Engineer: This antibody Fv covers a mostly helical surface, with a little adjoining strand and loop, on a bacterial transcription regulator PadR N-terminal domain-containing protein.

Target: MVNKISSDLLRGHTDTIILKLLQSGDKYGYEISKLIHANSGGEYELKEATMYSSLKRLEHDGNITSYWGDETQGGRRKYYKVTARGRETYELNKENWESAKRILDHLL

Starting binder: VH: EVQLVQSGAEVKKPGSSVKVSCKASGGTIGDYYVSWVRQAPGQGLEWMGGIWATYGEINYAQKFQGRVTITADESTSTAYMELSSLRSEDTAVYYCARGLTNSAFHLASWGQGTLVTVSS VL: NFMLTQPHSVSESPGKTVTISCTRSSGSIGNYDVYWYQQRPGSAPTTVIYRNNKRPSGVPDRFSGSIDSSSNSASLTISGLKTEDEADYYCQSLPDSGPGLVFGGGTKLTVL

Predicted structure:
């Protein structure tokens, strides 16, 4: 019910989805999780472990950076910010997806 | 159409510093990633670093870390590259180059280049 | 220690076709965009190919770019060579991680 689509079909796209979300502004992990669920129409919930694994990889590769935000009642939040490299990675991945979609439309 | 206009040629002594300017005419410098690329006489292109001023991003090539400082002044639409502790091997043409909003490392527009000669 | 390796020089007659290679030393060539720049003497470089195989407006269709995953290389192909194509050509791509970009060593094209 929560994930109406197989996670295997979305495997390999988590990085690209997160890079897309960060283009509209810096976000913290819970915010990213909420937006993925909302933007999918409630049909996809990204597991926390998968999300933080993607964030770690994106930062290691130089596609994002992180910083601690101002203190709130719940403590400090770790914000993620897309870099110039990360924007270019997104554009390449999106173009590759559009090509894959076109190919699959012909084969299926 | 944004054009990048660089400061004029300079002759420097070893051990000194040089600061090259790159002014965007017809647009703002901070909206785009601006790279600095040098070319020694008869040699290839070498990336030194870049800045995306609106987003507070500055990057340096490891080879130049500690000797190069890249800044921008958004009020004058001008980027700057300062290279310190100059040596004769730093003699080169220094270019600024601008990316696109969706392709920062497609160096779509280049300044005319600034020759820096380091000699005693 | 990522490198993009190009031949030092190539030459060919007007009207013929030339291909300039750009081989990536580490990481997969297909994972990162490749750009090609033309530089005439005394001038700044200009883009002839972006994103592997796309041409900016004003670049003639006799310029084409391609990727070969099996040799881990990119190629710039110029057909119908004209004397005005005589220039230095540089490929460019991204390192495997971290900021920045890397140029190939450059190829001098002579049109005889």
């Amino acid at each position: 019910m929560v994930n109406k689509i197989s996670s295997d079909l979305l495997r390999g796209h988590t990085d690209t989805i997160i890079l897309k979300l960060l283009q509209s502004g810096d976000k913290y992990g819970y915010e990213i999780s909420k937006l993925i669920h909302a933007n999918s129409g409630g049909e996809y919930e990204l597991k926390e472990a998968t999300m933080y694994s993607s964030l770690k990889r994106l930062e290691h590769d130089g596609n994002i950076t992180s910083y601690w935000g101002d203190e709130t009642q719940g403590g400090r939040r770790k914000y993620y910010k897309v870099t110039a490299r990360g924007r270019e990675t997104y554009e390449l991945n999106k173009e590759n997806w559009e090509s894959a979609k076109r190919i699959l439309d012909h084969l299926l | 159409e944004v054009q990048l206009v660089q400061s004029g040629a300079e002759v420097k002594k070893p051990g000194s510093s040089v600061k090259v300017s790159c002014k965007a005419s017809g647009g703002t410098i901070g909206d785009y990633y601006v790279s600095w690329v040098r070319q020694a006489p008869g040699q290839g292109l070498e990336w030194m670093g870049g800045i995306w001023a609106t987003y507070g991003e500055i990057n340096y090539a490891q080879k130049f870390q500690g000797r190069v400082t890249i800044t921008a002044d958004e009020s004058t639409s001008t980027a700057y590259m300062e290279l310190s502790s100059l040596r004769s091997e730093d003699t080169a043409v220094y270019y600024c180059a601008r990316g696109l909003t969706n392709s920062a490392f497609h160096l779509a527009s280049w300044g005319q280049g600034t020759l820096v000669t380091v000699s005693s | 220690n990522f490198m993009l390796t190009q031949p030092h020089s190539v030459s060919e007659s007007p009207g013929k076709t030339v291909t300039i290679s750009c081989t990536r030393s580490s990481g997969s060539i297909g994972n990162y965009d490749v750009y090609w720049y033309q530089q005439r003497p005394g001038s700044a470089p200009t883009t002839v190919i972006y994103r592997n195989n796309k041409r900016p407006s004003g670049v003639p269709d006799r310029f084409s770019g391609s990727i070969d995953s099996s040799s881990n290389s990119a190629s710039l192909t110029i057909s119908g060579l004209k004397t005005e194509d005589e220039a230095d050509y540089y490929c460019q791509s991204l390192p495997d991680s971290g900021p920045g970009l890397v140029f190939g060593g450059g190829t001098k094209l002579t049109v005889l």

Analyst: The heavy and light loops meet over the target helix running from Ala84 through Glu95, and also reach target Asp61, Lys81 and Thr83. Numbering is sequential along each chain, not by an antibody scheme. All structures and binding effects here are computed predictions, not measurements.

Engineer: Does light Y32K weaken or strengthen binding?

Analyst: It is predicted to weaken it. Light Tyr32 in CDR-L1 only grazes target Arg85 and Leu92, yet the mutant has no reliable pose. A positive lysine near that arginine may be repelled.

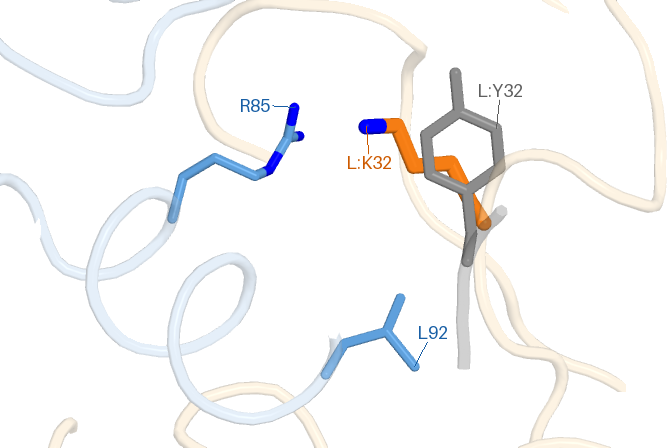
Light Y32K beside target Arg85 and Leu92, with the old side chain gray, the new one orange and target residues blue. Dashes in these pictures mark polar contacts in a single prediction; the text follows the consensus of the predictions, so the two can differ.

Engineer: Is heavy S103Y worth making?

Analyst: Not for binding; little change is expected. In CDR-H3, heavy Ser103 brushes target Glu88, while tyrosine rests against both Glu88 and Glu91. Heavy Ala104 gains contact with target Ala84, but light Leu94 leaves target Glu88, perhaps offsetting the gains.

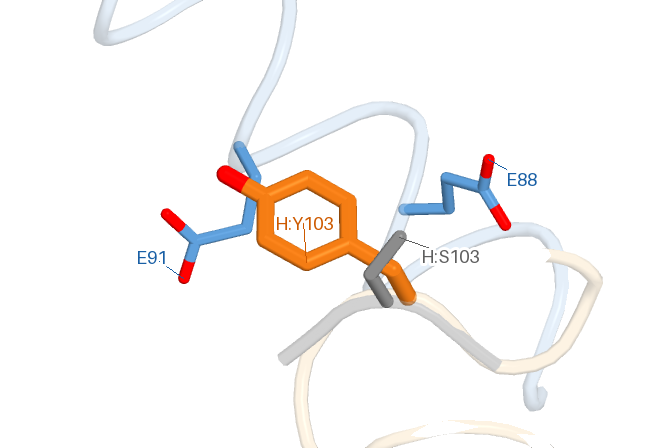
Heavy S103Y with target Glu88 and Glu91.

Engineer: What would you expect light G98L to do?

Analyst: Weaken predicted binding greatly. The backbone of light Gly98 in CDR-L3 hydrogen-bonds to target Arg85 and the backbone of target Asp61. Leucine yields no dependable pose, probably because such a close approach leaves little room for a side chain.

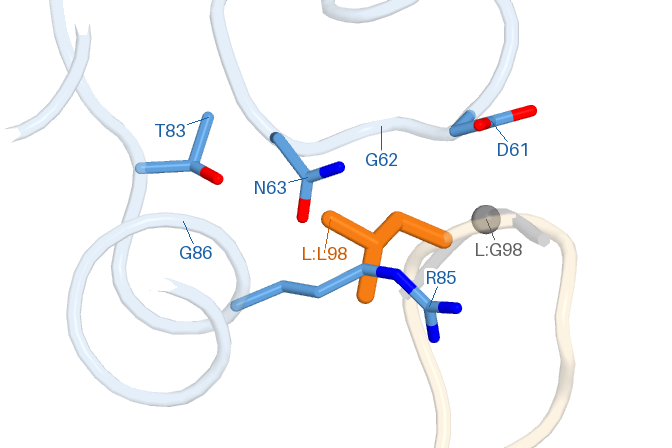
Light G98L laid onto the parent's pose, near target Asp61, Gly62 and Arg85.

Engineer: Does heavy N102F make it bind better?

Analyst: No, it is predicted to bind far worse. Heavy Asn102 in CDR-H3 lies against target Glu91, and phenylalanine leaves the binder's placement uncertain. A large nonpolar ring may suit that charged neighbour less than a small amide does.

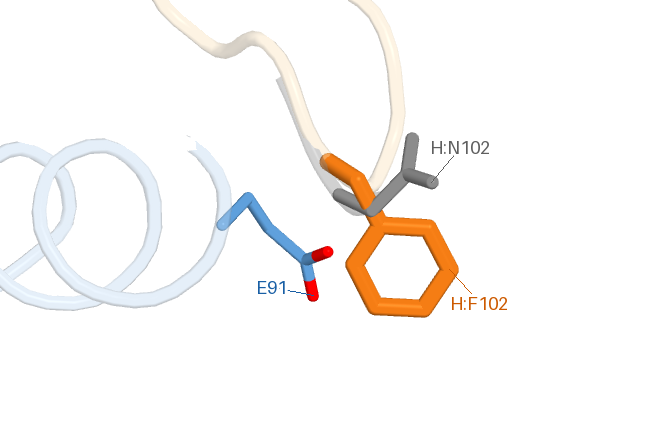
Heavy N102F with target Glu91.

Engineer: Does binding survive heavy F105N intact?

Analyst: No, modelled binding falls sharply. Heavy Phe105 in CDR-H3 nestles against target Ala84, Arg85 and Glu88, its backbone hydrogen-bonding to that glutamate. Asparagine gives no trustworthy pose and is probably too small and polar to fill the space.

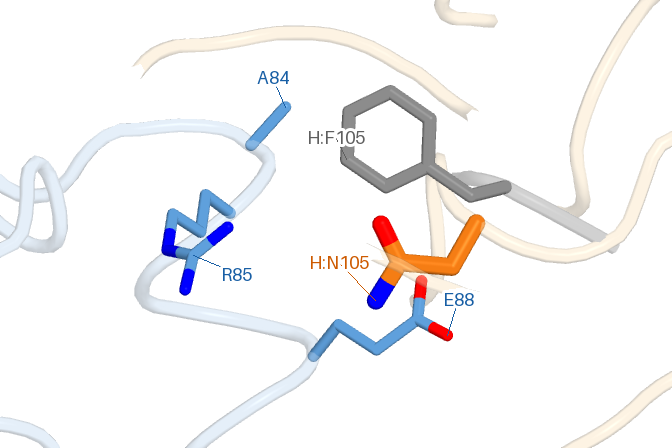
Heavy F105N laid onto the parent's pose, near target Ala84, Arg85 and Glu88.

Engineer: Does heavy A104P weaken or strengthen binding?

Analyst: It strengthens predicted binding, and this mutant becomes the parent. Heavy Ala104 only skims target Ala84 and Glu88; proline presses against both and target Arg87. Light Arg51 also meets target Glu91, and light Leu94 meets target Arg85. The ring may fill a gap while stiffening CDR-H3.

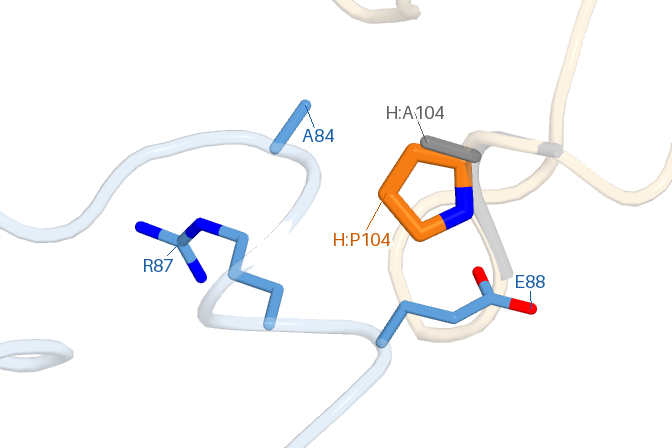
Heavy A104P with target Ala84, Arg87 and Glu88.

Engineer: I'm thinking about heavy E57T. Worth it?

Analyst: Probably not; binding is predicted to fall steeply. Heavy Glu57 in CDR-H2 contacts target Thr83 and hydrogen-bonds to the backbone of target Ala84. The mutant cannot be placed reliably, perhaps because threonine is too short to make that bond.

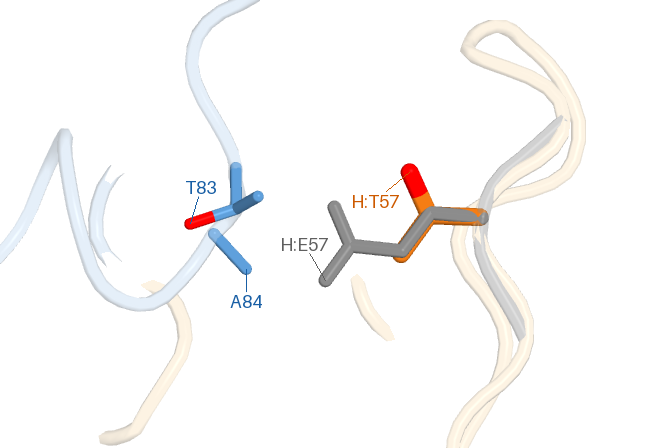
Heavy E57T laid onto the parent's pose, near target Thr83 and Ala84.

Engineer: What would you expect from heavy P104K with light Y35F?

Analyst: Much weaker predicted binding. Lysine replaces the proline fitted against target Ala84, Arg87 and Glu88, while phenylalanine in CDR-L1 lacks the hydroxyl that bonds light Tyr35 to target Glu88. No convincing pose emerges, and either mutation could be responsible.

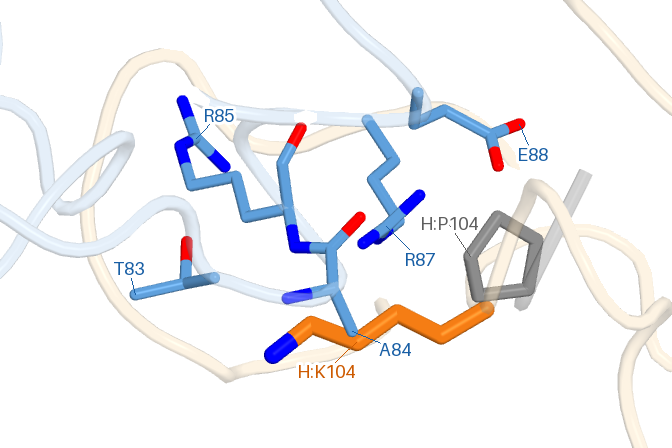
Heavy P104K laid onto the parent's pose, near target Ala84, Arg87 and Glu88.

Engineer: Do heavy F105H and light G98Y together improve binding?

Analyst: No, computed binding is far worse. Histidine puts a more polar ring against target Ala84, Arg85 and Glu88, and tyrosine may crowd the light backbone's bonds to target Asp61 and Arg85. The pose is unresolved, and the two effects cannot be separated.

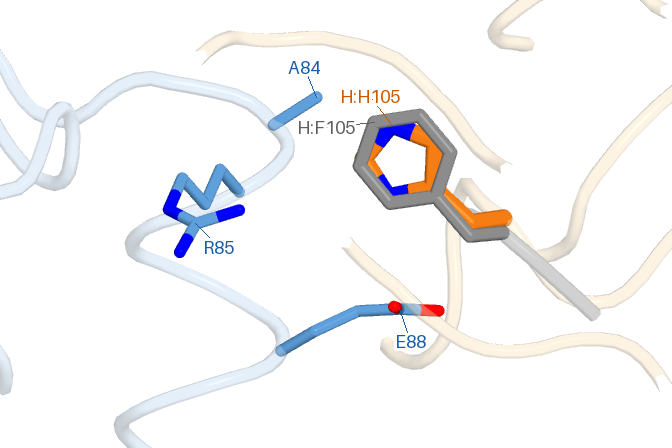
Heavy F105H with target Ala84, Arg85 and Glu88.

Engineer: Does binding survive light D33G intact?

Analyst: Yes, it is predicted to improve, making this the parent. Light Asp33 in CDR-L1 leans on target Leu92 but holds a negative charge near target Glu88. Glycine gives up most of that packing, so relief of repulsion is the likely benefit. Heavy Glu57 also gains packing with target Ala84, and light Arg51 with target Glu95.

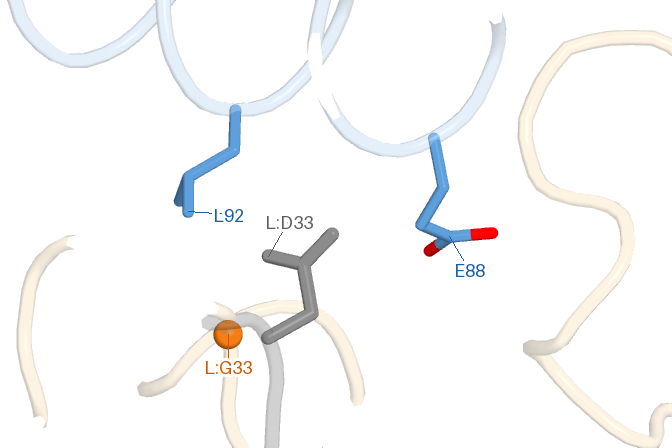
Light D33G with target Glu88 and Leu92.

Engineer: Does heavy Y33Q with light Y32Q weaken or strengthen binding?

Analyst: The pair weakens predicted binding. Light Gln32 gains a hydrogen bond to target Arg85, as does heavy Tyr55 to target Arg87. However, heavy Gln33 in CDR-H1 hardly reaches target Ala84, where the tyrosine rests, and light Leu94 loses target Arg85 and Glu88. Lost packing may outweigh the new bonds, though neither mutation can be singled out.

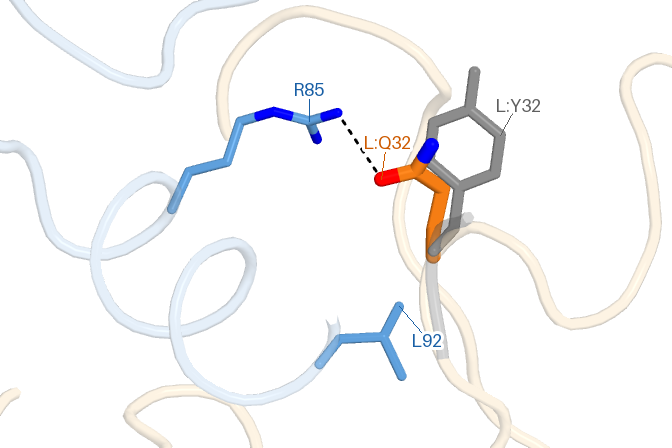
Light Y32Q with target Arg85 and Leu92.

Engineer: Is heavy H106A worth making?

Analyst: Not for binding; no real change is expected. Histidine and alanine alike only graze target Glu88, so this CDR-H3 side chain seems to contribute little.

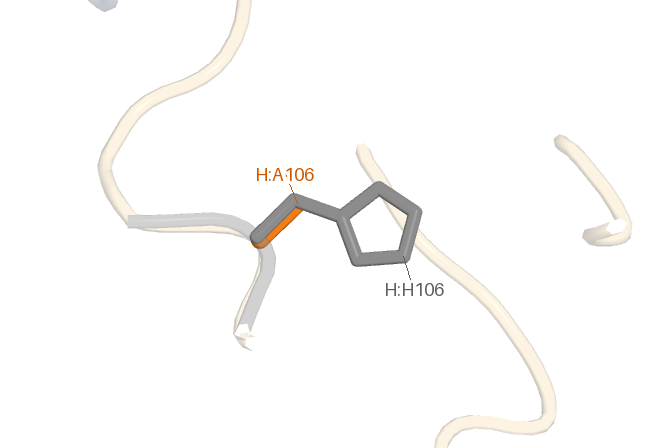
Heavy H106A, with no target residue close enough to draw.

Engineer: What would light D96Y do, if anything?

Analyst: Probably nothing to predicted binding. This CDR-L3 position hydrogen-bonds to target Arg85 through its backbone, which tyrosine also does.

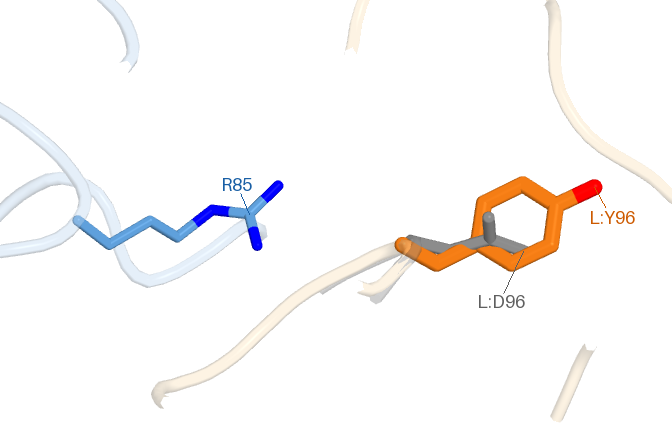
Light D96Y with target Arg85.

Engineer: Do heavy E57W and heavy F105K make it bind better?

Analyst: No, it is expected to bind far worse. Tryptophan removes the carboxylate bonded to the backbone of target Ala84, and lysine swaps a well-packed ring for a positive charge near target Arg85. Either could explain why no credible pose remains.

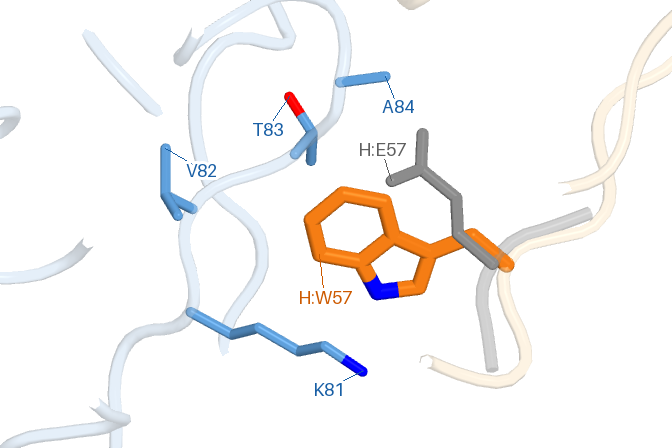
Heavy E57W laid onto the parent's pose, near target Lys81, Thr83 and Ala84.

Engineer: Does binding survive light G33S intact?

Analyst: Yes, it is predicted to hold. Like glycine, serine skims target Leu92, and it also brushes target Glu88, which loses a hydrogen bond from heavy Ser103. Both residues are small and neutral, which fits the idea that the aspartate's charge is the liability. The parent keeps glycine.

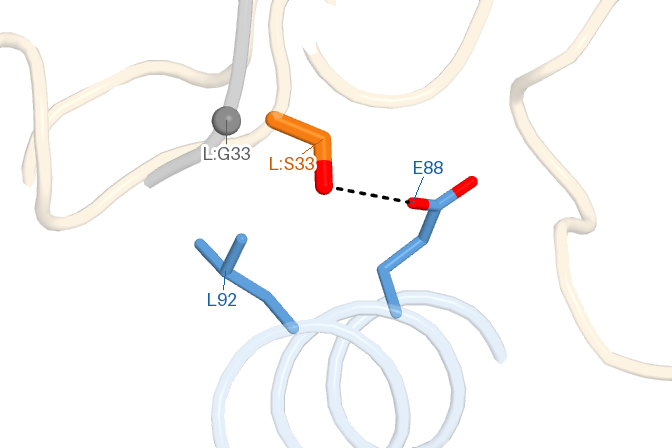
Light G33S with target Glu88 and Leu92.

Engineer: Does heavy F105Y weaken or strengthen binding?

Analyst: Neither; modelled binding is steady. Tyrosine keeps the packing against target Ala84, Arg85 and Glu88 and the backbone bond to that glutamate. Its hydroxyl apparently adds little.

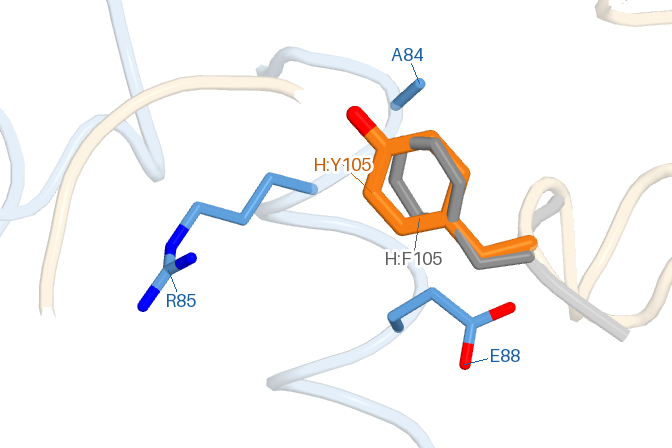
Heavy F105Y with target Ala84, Arg85 and Glu88.

Engineer: I'm thinking about light N31V. Worth it?

Analyst: Not for binding, which is expected to stay level. Either residue at this CDR-L1 position makes only glancing contact with target Leu92, so valine's nonpolar surface probably goes unused.

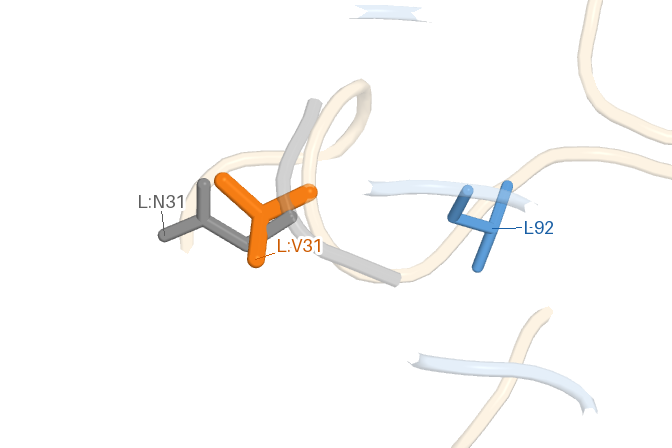
Light N31V with target Leu92.

Engineer: What would you expect from heavy F105M with light D96N?

Analyst: Stronger predicted binding, so both carry forward. Heavy Met105 keeps the ring's contacts with target Ala84, Arg85 and Glu88, light Asn96 keeps the backbone bond to target Arg85, and light Tyr35 adds packing against target Glu88. That addition also appears in several neutral mutants, so the contacts don't explain the gain, and neither mutation earns sole credit.

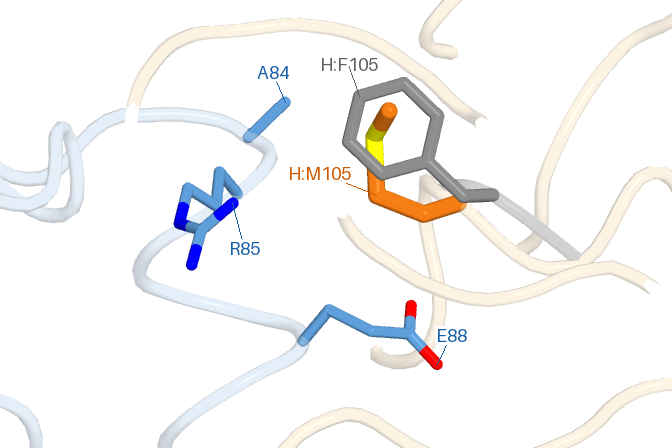
Heavy F105M with target Ala84, Arg85 and Glu88.

Engineer: Which design ranks highest overall?

Analyst: The one carrying heavy A104P and F105M with light D33G and D96N, predicted to bind far better than the start, with a confidently modelled interface.

Its sequence: VH: EVQLVQSGAEVKKPGSSVKVSCKASGGTIGDYYVSWVRQAPGQGLEWMGGIWATYGEINYAQKFQGRVTITADESTSTAYMELSSLRSEDTAVYYCARGLTNSPMHLASWGQGTLVTVSS VL: NFMLTQPHSVSESPGKTVTISCTRSSGSIGNYGVYWYQQRPGSAPTTVIYRNNKRPSGVPDRFSGSIDSSSNSASLTISGLKTEDEADYYCQSLPNSGPGLVFGGGTKLTVL

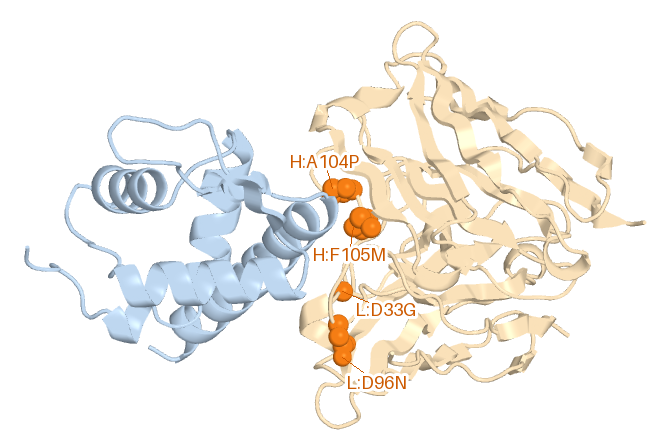
The whole final complex, with the target pale blue, the binder pale orange and side chains that differ from the start as orange spheres.

Engineer: What does this target want from a binder?

Analyst: The predictions favor close, largely nonpolar packing around target Ala84, Arg85, Arg87 and Glu88. That means proline at heavy 104 and methionine or a phenylalanine-like ring at heavy 105, supported by heavy Tyr33 and Trp52. Around that core, they favor keeping heavy Glu57 for the backbone of target Ala84, heavy Asn102 beside target Glu91, light Gly98 against target Asp61, and light Tyr32. The best design also retains light Tyr35's hydrogen bond to target Glu88 and pairs light Arg51 and Lys54 with target Glu95.

Light 33 fares best small and neutral, while light 31, light 96, heavy 103 and heavy 106 tolerate the replacements tried. The predictions disfavor negative charge near target Glu88, lysine at light 32, bulk at light 98 or heavy 102, a short side chain at heavy 57, and a small polar one at heavy 105.